Antibody edits against an HTH hxlR-type domain-containing protein

Target, an HTH hxlR-type domain-containing protein: MGKARHSRFDCAPGCSVEAAIGLLDGKWKSIILWHLLQEDILRFNELRRRIPNVTQKMLTNQLRELEEDGLILRKVYAQVPPKVEYRLSDLGLTLKPILLALKEWGEDHLDLYGRAKQV

Starting antibody Fv, numbered sequentially along each chain: VH: QVQLVQSGAEVKKPGASVKVSCKASGYTSTLGAINWMRQAPGQGLEWMGWIDDFEDKTTYADKFQGRVTFTLDTSISTAYMELSRLRSDDTAVYYCARSIASSYLGVLSKWGQGTLVTVSS VL: DVVMTQSPLSLPVTLGQPASISCRSSQSLPRIAIYSYLHWYLQKPGQSPQLLIYLSSMRAWGVPDRFSGSGSGTDFTLKISRVEAEDVGVYYCMQATDGRPTFGQGTKLEIK

Modelled complex:
Amino acid sequence: MGKARHSRFDCAPGCSVEAAIGLLDGKWKSIILWHLLQEDILRFNELRRRIPNVTQKMLTNQLRELEEDGLILRKVYAQVPPKVEYRLSDLGLTLKPILLALKEWGEDHLDLYGRAKQV
Amino acid sequence: QVQLVQSGAEVKKPGASVKVSCKASGYTSTLGAINWMRQAPGQGLEWMGWIDDFEDKTTYADKFQGRVTFTLDTSISTAYMELSRLRSDDTAVYYCARSIASSYLGVLSKWGQGTLVTVSS
Amino acid sequence: DVVMTQSPLSLPVTLGQPASISCRSSQSLPRIAIYSYLHWYLQKPGQSPQLLIYLSSMRAWGVPDRFSGSGSGTDFTLKISRVEAEDVGVYYCMQATDGRPTFGQGTKLEIK
Repeated sequence: MGKARHSRFDCAPGCSVEAAIGLLDGKWKSIILWHLLQEDILRFNELRRRIPNVTQKMLTNQLRELEEDGLILRKVYAQVPPKVEYRLSDLGLTLKPILLALKEWGEDHLDLYGRAKQV
Repeated sequence: QVQLVQSGAEVKKPGASVKVSCKASGYTSTLGAINWMRQAPGQGLEWMGWIDDFEDKTTYADKFQGRVTFTLDTSISTAYMELSRLRSDDTAVYYCARSIASSYLGVLSKWGQGTLVTVSS
Repeated sequence: DVVMTQSPLSLPVTLGQPASISCRSSQSLPRIAIYSYLHWYLQKPGQSPQLLIYLSSMRAWGVPDRFSGSGSGTDFTLKISRVEAEDVGVYYCMQATDGRPTFGQGTKLEIK
């Protein structure tokens, strides 16, 4: 049980929102969690294939932070070559409604597929 | 898009054993945590236990302890349930199901099609 | 050892009308945040069970929003806001306290 990366979570009202957002902080974390929600368990290379343009170094770092924050679990199988698998923790699974709401909000208000929305 | 495909129906005599297979197929070959349930004719669902290589745990329901064995062959993405010393009241449809996250939660997101085991003399 | 008790066991419903199924546990169920460790499955005629609601209130992928779950402690409810023909089948609640699942008896929903 390592120290959380966000060590100031008992401040003024609203700190719980800041703490929650901080767990998703990073370019790839929401996408990683989304794929684990879809597929239950994925190996490192399976995640890499599902996330275009992520480097191995960036994926490794993002997965390490998600594990440190208690959102995913990691299992290393002692074999040749080594197999590493990832799954959501119980806490990570509770993020599904939040991620779905963000996806829907983005689709409603942002033109992510070709044009900036103008009004 | 994981599917669980179970082995075919079996007819057994009392005292015999049966081994039901449950193969994960689709894009990923990862098996995950597998729960086993059964449903006697006209009855509800009964949990038999689970096996999870990820957490290195196997748990058998008390009723089946000593008669059932779960195994995994991860090289072919297949789980097995073997039930021994069969009785006529073991006649049921047997299901495998995969947990969505931790096996402790019991969130059974994917189910096999079921395997009818009939125990008759 | 946790006993799950469903009511009613038989539920005839007119198409388009709401339906409600109760599930009661013999002891208070654990939770993570606001989510109790209580799940709902539907077994349509001739099919294997399928996940409907998990962690008391979270809809599984592909489950229509006319299905909702609620409850905490020992009392849980599954609601269908407008019953459709495809909703026919047996509904089971399930708990997994200490990693040892037990199911309710099932509630058979029929169109009358």

All structures and outcomes here are computational predictions, judged at the binding interface rather than measured.

1. VL I32V ranked worse than the starting design, which served as the baseline. In CDR-L1, the isoleucine had rested against target D90, L91 and T94, whereas the mutant could not be placed on the target with confidence. Valine keeps the branched, nonpolar character but is one carbon shorter, so it may have lacked the reach for this patch.

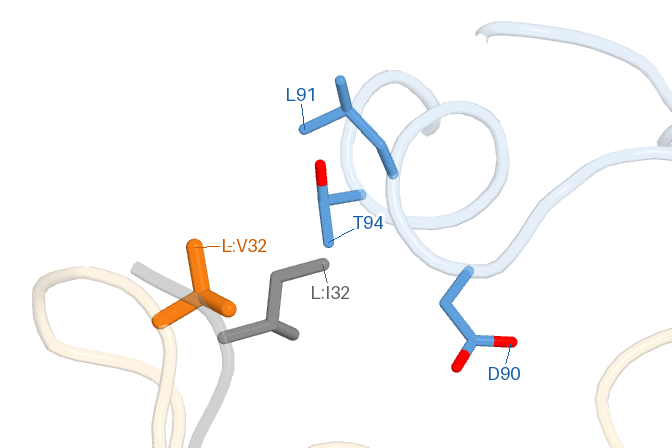
VL I32V laid onto the baseline pose, with the old side chain gray, the new one orange and target D90, L91 and T94 blue. Throughout, dashed lines are the polar contacts of just the one model drawn; only those that persist from model to model count as bonds in the text.

2. VH I100T lowered the predicted affinity. This CDR-H3 isoleucine had made a hydrophobic contact with L93 on a target helix. Threonine is smaller and brings a hydroxyl, which plausibly made it a poorer partner for leucine. No reliable binding geometry emerged for the mutant, so that explanation remained an inference.

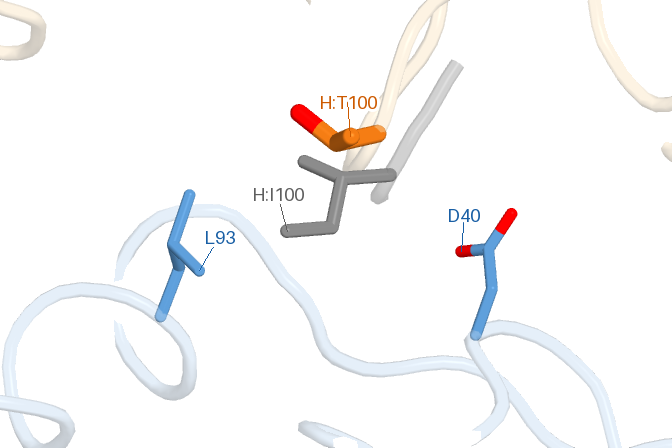
VH I100T, shown with target D40 and L93.

3. VH A101H underperformed the baseline in silico. The alanine, also in CDR-H3, had hydrogen-bonded to target R87 through the backbone. With histidine, the arrangement of the complex became uncertain. A backbone bond requires the chains to approach closely, and a larger side chain may have hindered that approach.

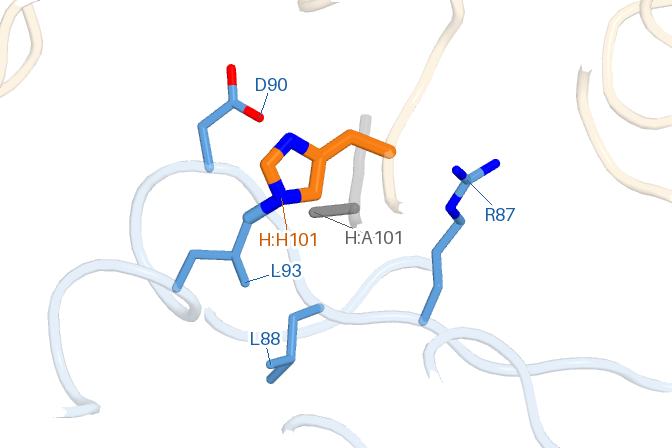
VH A101H beside target R87, L88, D90 and L93.

4. VL Y54T was expected to be a weaker binder. Although it belongs to the framework, this tyrosine had lain directly against target L93. The mutant gave no dependable pose from which to read new contacts. An aromatic ring offers a leucine a broad packing surface, which the short threonine probably could not replace.

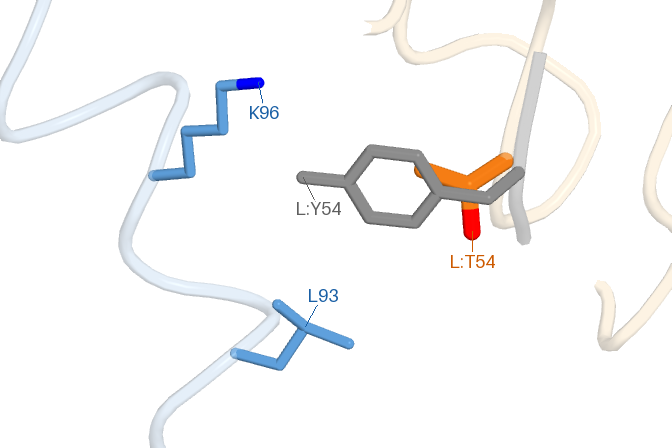
VL Y54T superimposed on the baseline pose, with target L93 and K96.

5. VH S109G ranked far better and became the new baseline. The CDR-H3 serine had hydrogen-bonded to target D40, while glycine made no persistent contact with the target. The gains lay elsewhere: VH S102 formed backbone and side-chain hydrogen bonds to target D90, and VH T30 settled against target E85. Glycine allows backbone angles that other residues disfavor, so it may have let the loop seat itself better. Giving up a direct bond can pay when the rest of the interface benefits.

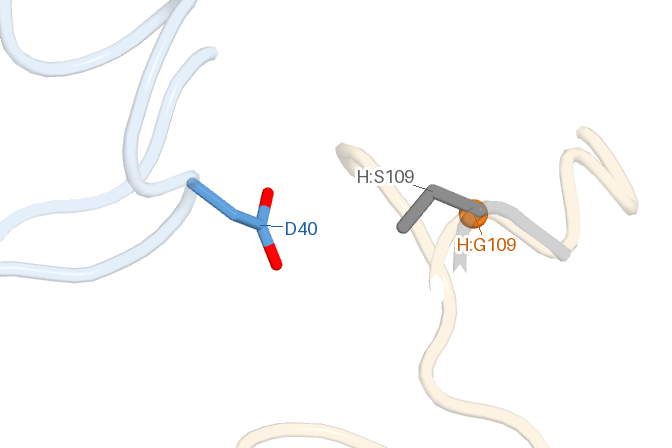
VH S109G, shown with target D40.

6. With VL I32T, predicted affinity fell far below that of the new baseline. The isoleucine had covered target D90, L91 and T94, but the threonine mutant had no trustworthy placement. Threonine is about as short as valine and more polar. Both results suggested that this position needs enough hydrocarbon length to reach the target helix.

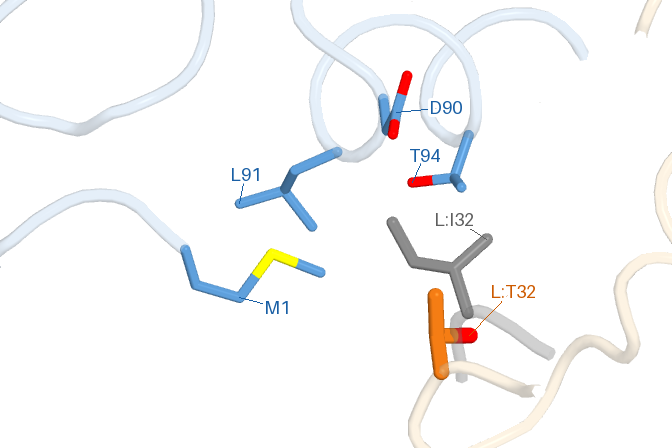
VL I32T with target M1, D90, L91 and T94.

7. VH S99L underperformed by a wide margin in silico. This CDR-H3 serine had made no lasting contact with the target, and the leucine mutant could not be modelled in a convincing pose, so contacts did not explain the result. One possibility is that the loop needs a small or polar residue here to hold its neighbors, VH R98 and VH I100, in position.

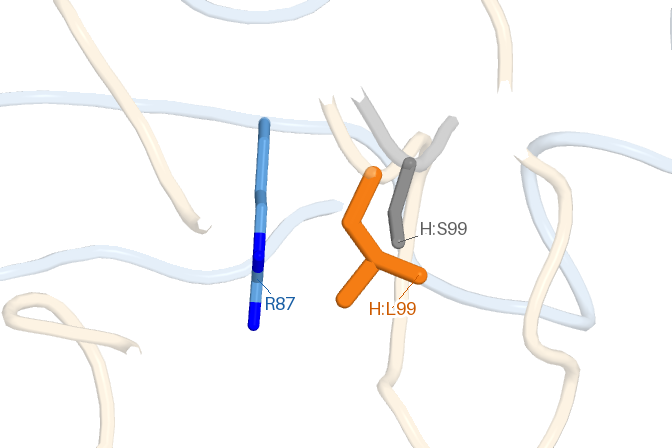
VH S99L, shown with target R87.

8. With VH D53W, the modelled interface deteriorated. In CDR-H2, tryptophan kept the same kinds of contact as aspartate: a backbone hydrogen bond to target K75, plus a hydrogen bond and packing with target Y77. On the other antibody chain, however, VL W61 lost its contact with target L100. The bulky ring may have shifted how the whole Fv sat while adding no new partner locally.

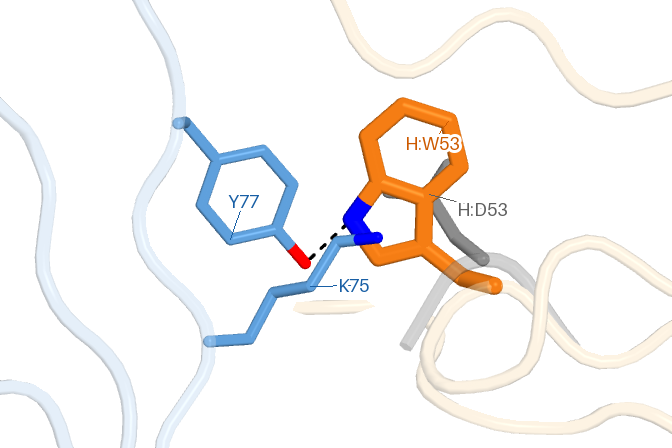
VH D53W next to target K75 and Y77.

9. VH S102Y was expected to be a much weaker binder. The CDR-H3 serine had engaged target D90 through both backbone and side-chain hydrogen bonds, and with tyrosine the binding mode was left unresolved. Both residues carry a hydroxyl, but tyrosine holds it at the far end of a large ring. It probably could not reproduce serine's close fit to the aspartate.

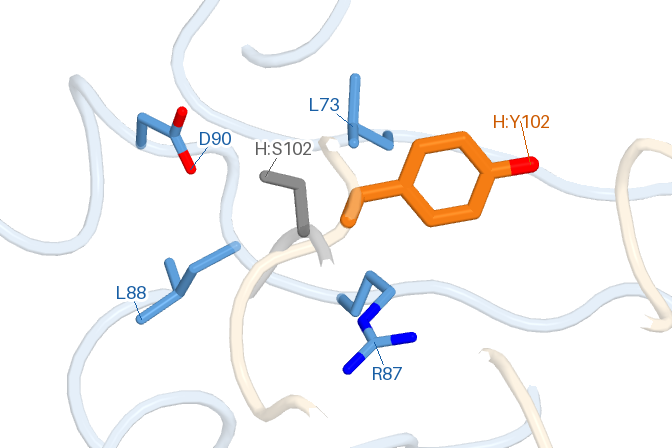
VH S102Y among target L73, R87, L88 and D90.

10. VH T30S raised the predicted affinity and was carried forward alongside VH S109G. In CDR-H1, threonine had leaned on target I41 and E85. Serine kept the contact with I41 and formed a hydrogen bond to E85, while VH R98 gained packing against target I41. Removing the methyl group may have freed the hydroxyl to turn toward the carboxylate, a good hydrogen-bond acceptor.

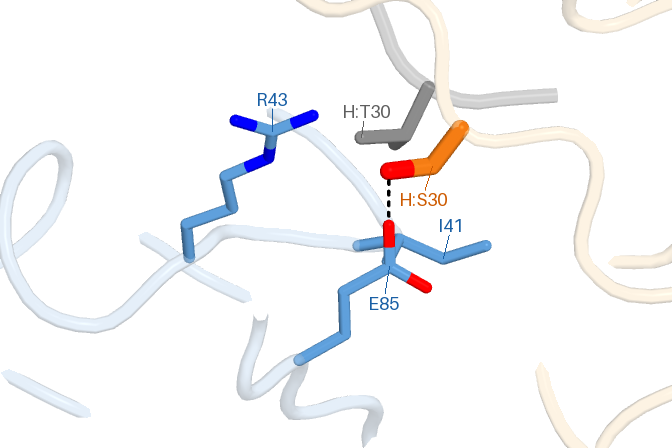
VH T30S with target I41, R43 and E85.

11. VL Y54F ranked about level with the baseline and was not kept. Tyrosine had touched target L93 and hydrogen-bonded to target K96. Phenylalanine, lacking the hydroxyl, packed against both, while VH A101 lost its contact with target D90. Set beside the threonine mutant, this suggested that the ring mattered more than the hydroxyl.

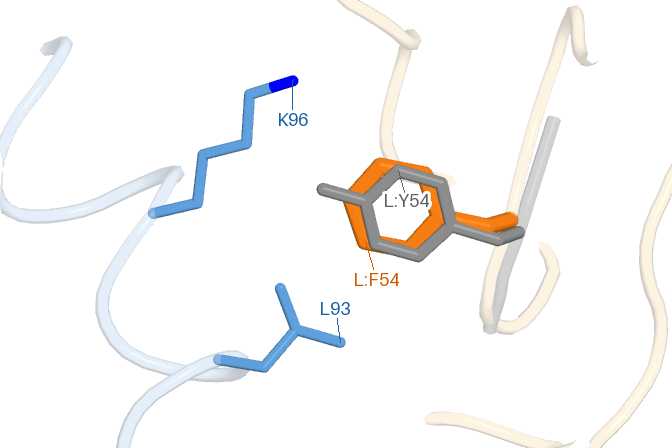
VL Y54F beside target L93 and K96.

12. VH A101V made the modelled interface deteriorate sharply. Valine preserved the backbone bond to target R87 and the contact with L93, but packed against target L88 in place of D90. Elsewhere, VH D52 lost its salt bridge to target R87, VH D53 its packing with target Y77, and VH R98 its bond to the target E39 backbone. A new backbone bond from VH F54 to target K75 and packing of VH R98 against target D40 did not compensate. As with histidine, extra bulk seemed to disturb a close fit.

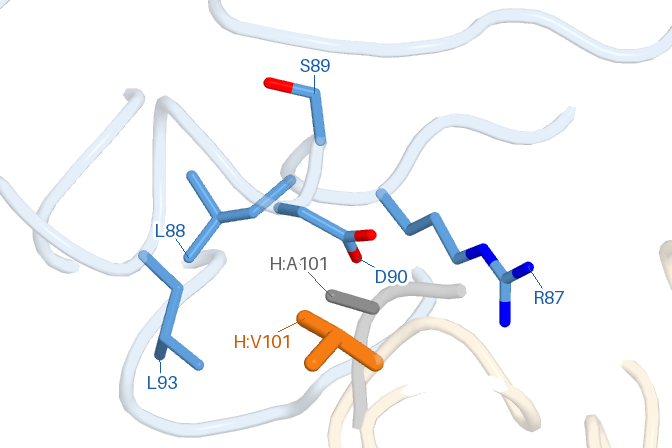
VH A101V among target R87, L88, S89, D90 and L93.

13. VH D53P outperformed the baseline in silico and joined the retained edits. Proline gave up the hydrogen bond to target Y77 but still lay against that residue, and the backbone bond to target K75 survived. Framework residue VH T74 gained a hydrogen bond to target Q79 and a backbone bond to target K83, and VH I100 came into contact with target D40. Proline restricts the backbone, so it may have held CDR-H2 in a shape suited to the target's strands without the bulk of tryptophan.

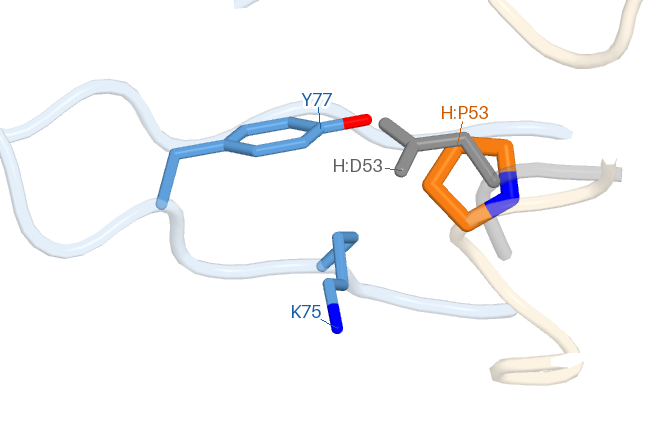
VH D53P, shown with target K75 and Y77.

14. Predicted affinity was lower for VH I100M. Isoleucine had contacted target D40 and L93, whereas methionine reached only L93. VL L55 also lost its contact with that leucine, although VH Y27 gained one with target E39. Since both the polar threonine and the flexible methionine fell short, the site appeared to favor isoleucine's combination of branching and hydrophobic bulk.

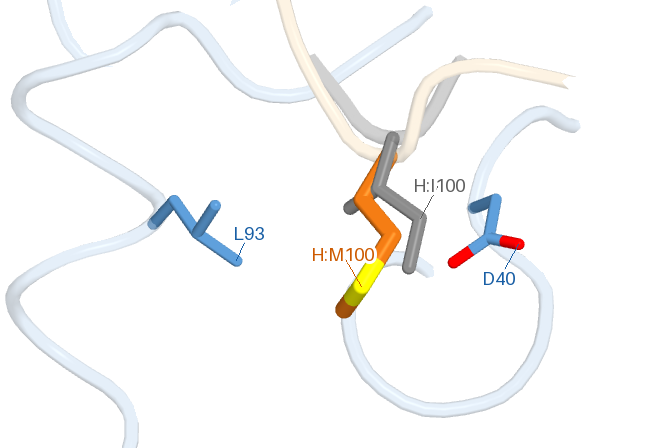
VH I100M next to target D40 and L93.

15. VL I32R left the predicted affinity essentially unchanged, and the baseline stayed in place. Arginine retained isoleucine's packing with target L91 and T94 but not with D90, and VL L55 lost contact with target L93. No salt bridge to target D90 appeared despite the opposite charges. Arginine's long hydrocarbon stem probably supplied the reach that valine and threonine lacked.

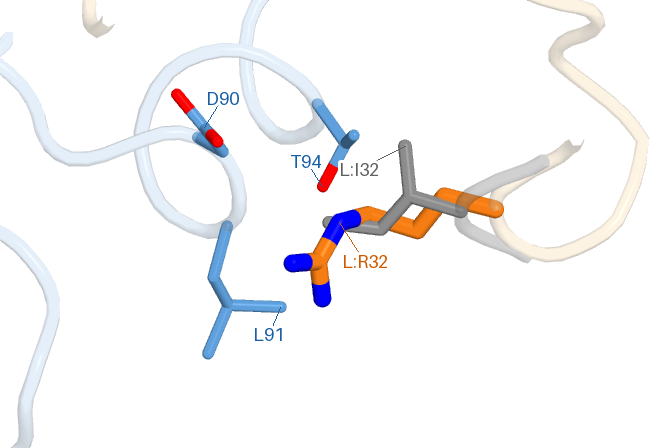
VL I32R beside target D90, L91 and T94.

16. VH S29Y performed about the same as the baseline in silico and was not adopted. The CDR-H1 serine had only grazed target E46, and tyrosine made similarly marginal contact with target R43. This position seemed to lie at the rim of the interface, where a large side chain could be accommodated without contributing much.

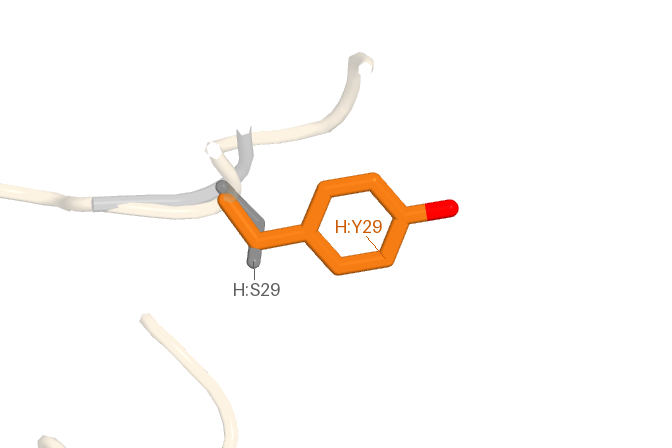
VH S29Y, with no target residue near enough to be drawn.

The best design overall was VH T30S/D53P/S109G with VL unchanged. It ranked far better than the start, and its interface was predicted with confidence.

Its sequence: VH: QVQLVQSGAEVKKPGASVKVSCKASGYTSSLGAINWMRQAPGQGLEWMGWIDPFEDKTTYADKFQGRVTFTLDTSISTAYMELSRLRSDDTAVYYCARSIASSYLGVLGKWGQGTLVTVSS VL: DVVMTQSPLSLPVTLGQPASISCRSSQSLPRIAIYSYLHWYLQKPGQSPQLLIYLSSMRAWGVPDRFSGSGSGTDFTLKISRVEAEDVGVYYCMQATDGRPTFGQGTKLEIK

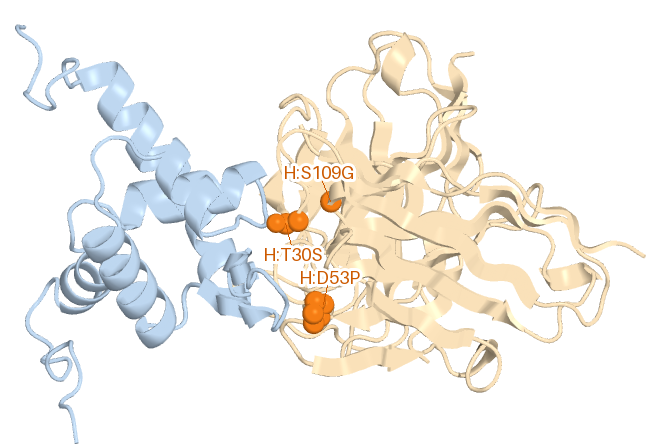
The whole final complex, with the target pale blue, the binder pale orange and the side chains that differ from the start as orange spheres.

Against this target, the predictions favored nonpolar and aromatic coverage of the helical surface around L91, L93, T94 and K96. That meant isoleucine at VH 100, an aromatic ring at VL 54, and a side chain with enough reach at VL 32, either isoleucine or arginine. VL W61, which was never edited, extended the coverage to target W34, L37, Q38 and L100.

On the target's strands and loops, the favored design supplied complementary charges and short hydrogen-bond donors. VH D52 and VH E55 paired with target R87, VH D56 with target K75 and VH R98 with target D40, while VH F54 lay across the strands, though none of these binder positions was varied. Serine was preferred at VH 30 for target E85 and at VH 102 for target D90.

The predictions also favored residues that probably set the shape and fit of the loops: glycine at VH 109, proline at VH 53, serine at VH 99 and alanine at VH 101. They argued against added bulk at VH 99, 101 and 102, tryptophan at VH 53, methionine at VH 100, and shorter side chains at VL 32, VL 54 and VH 100.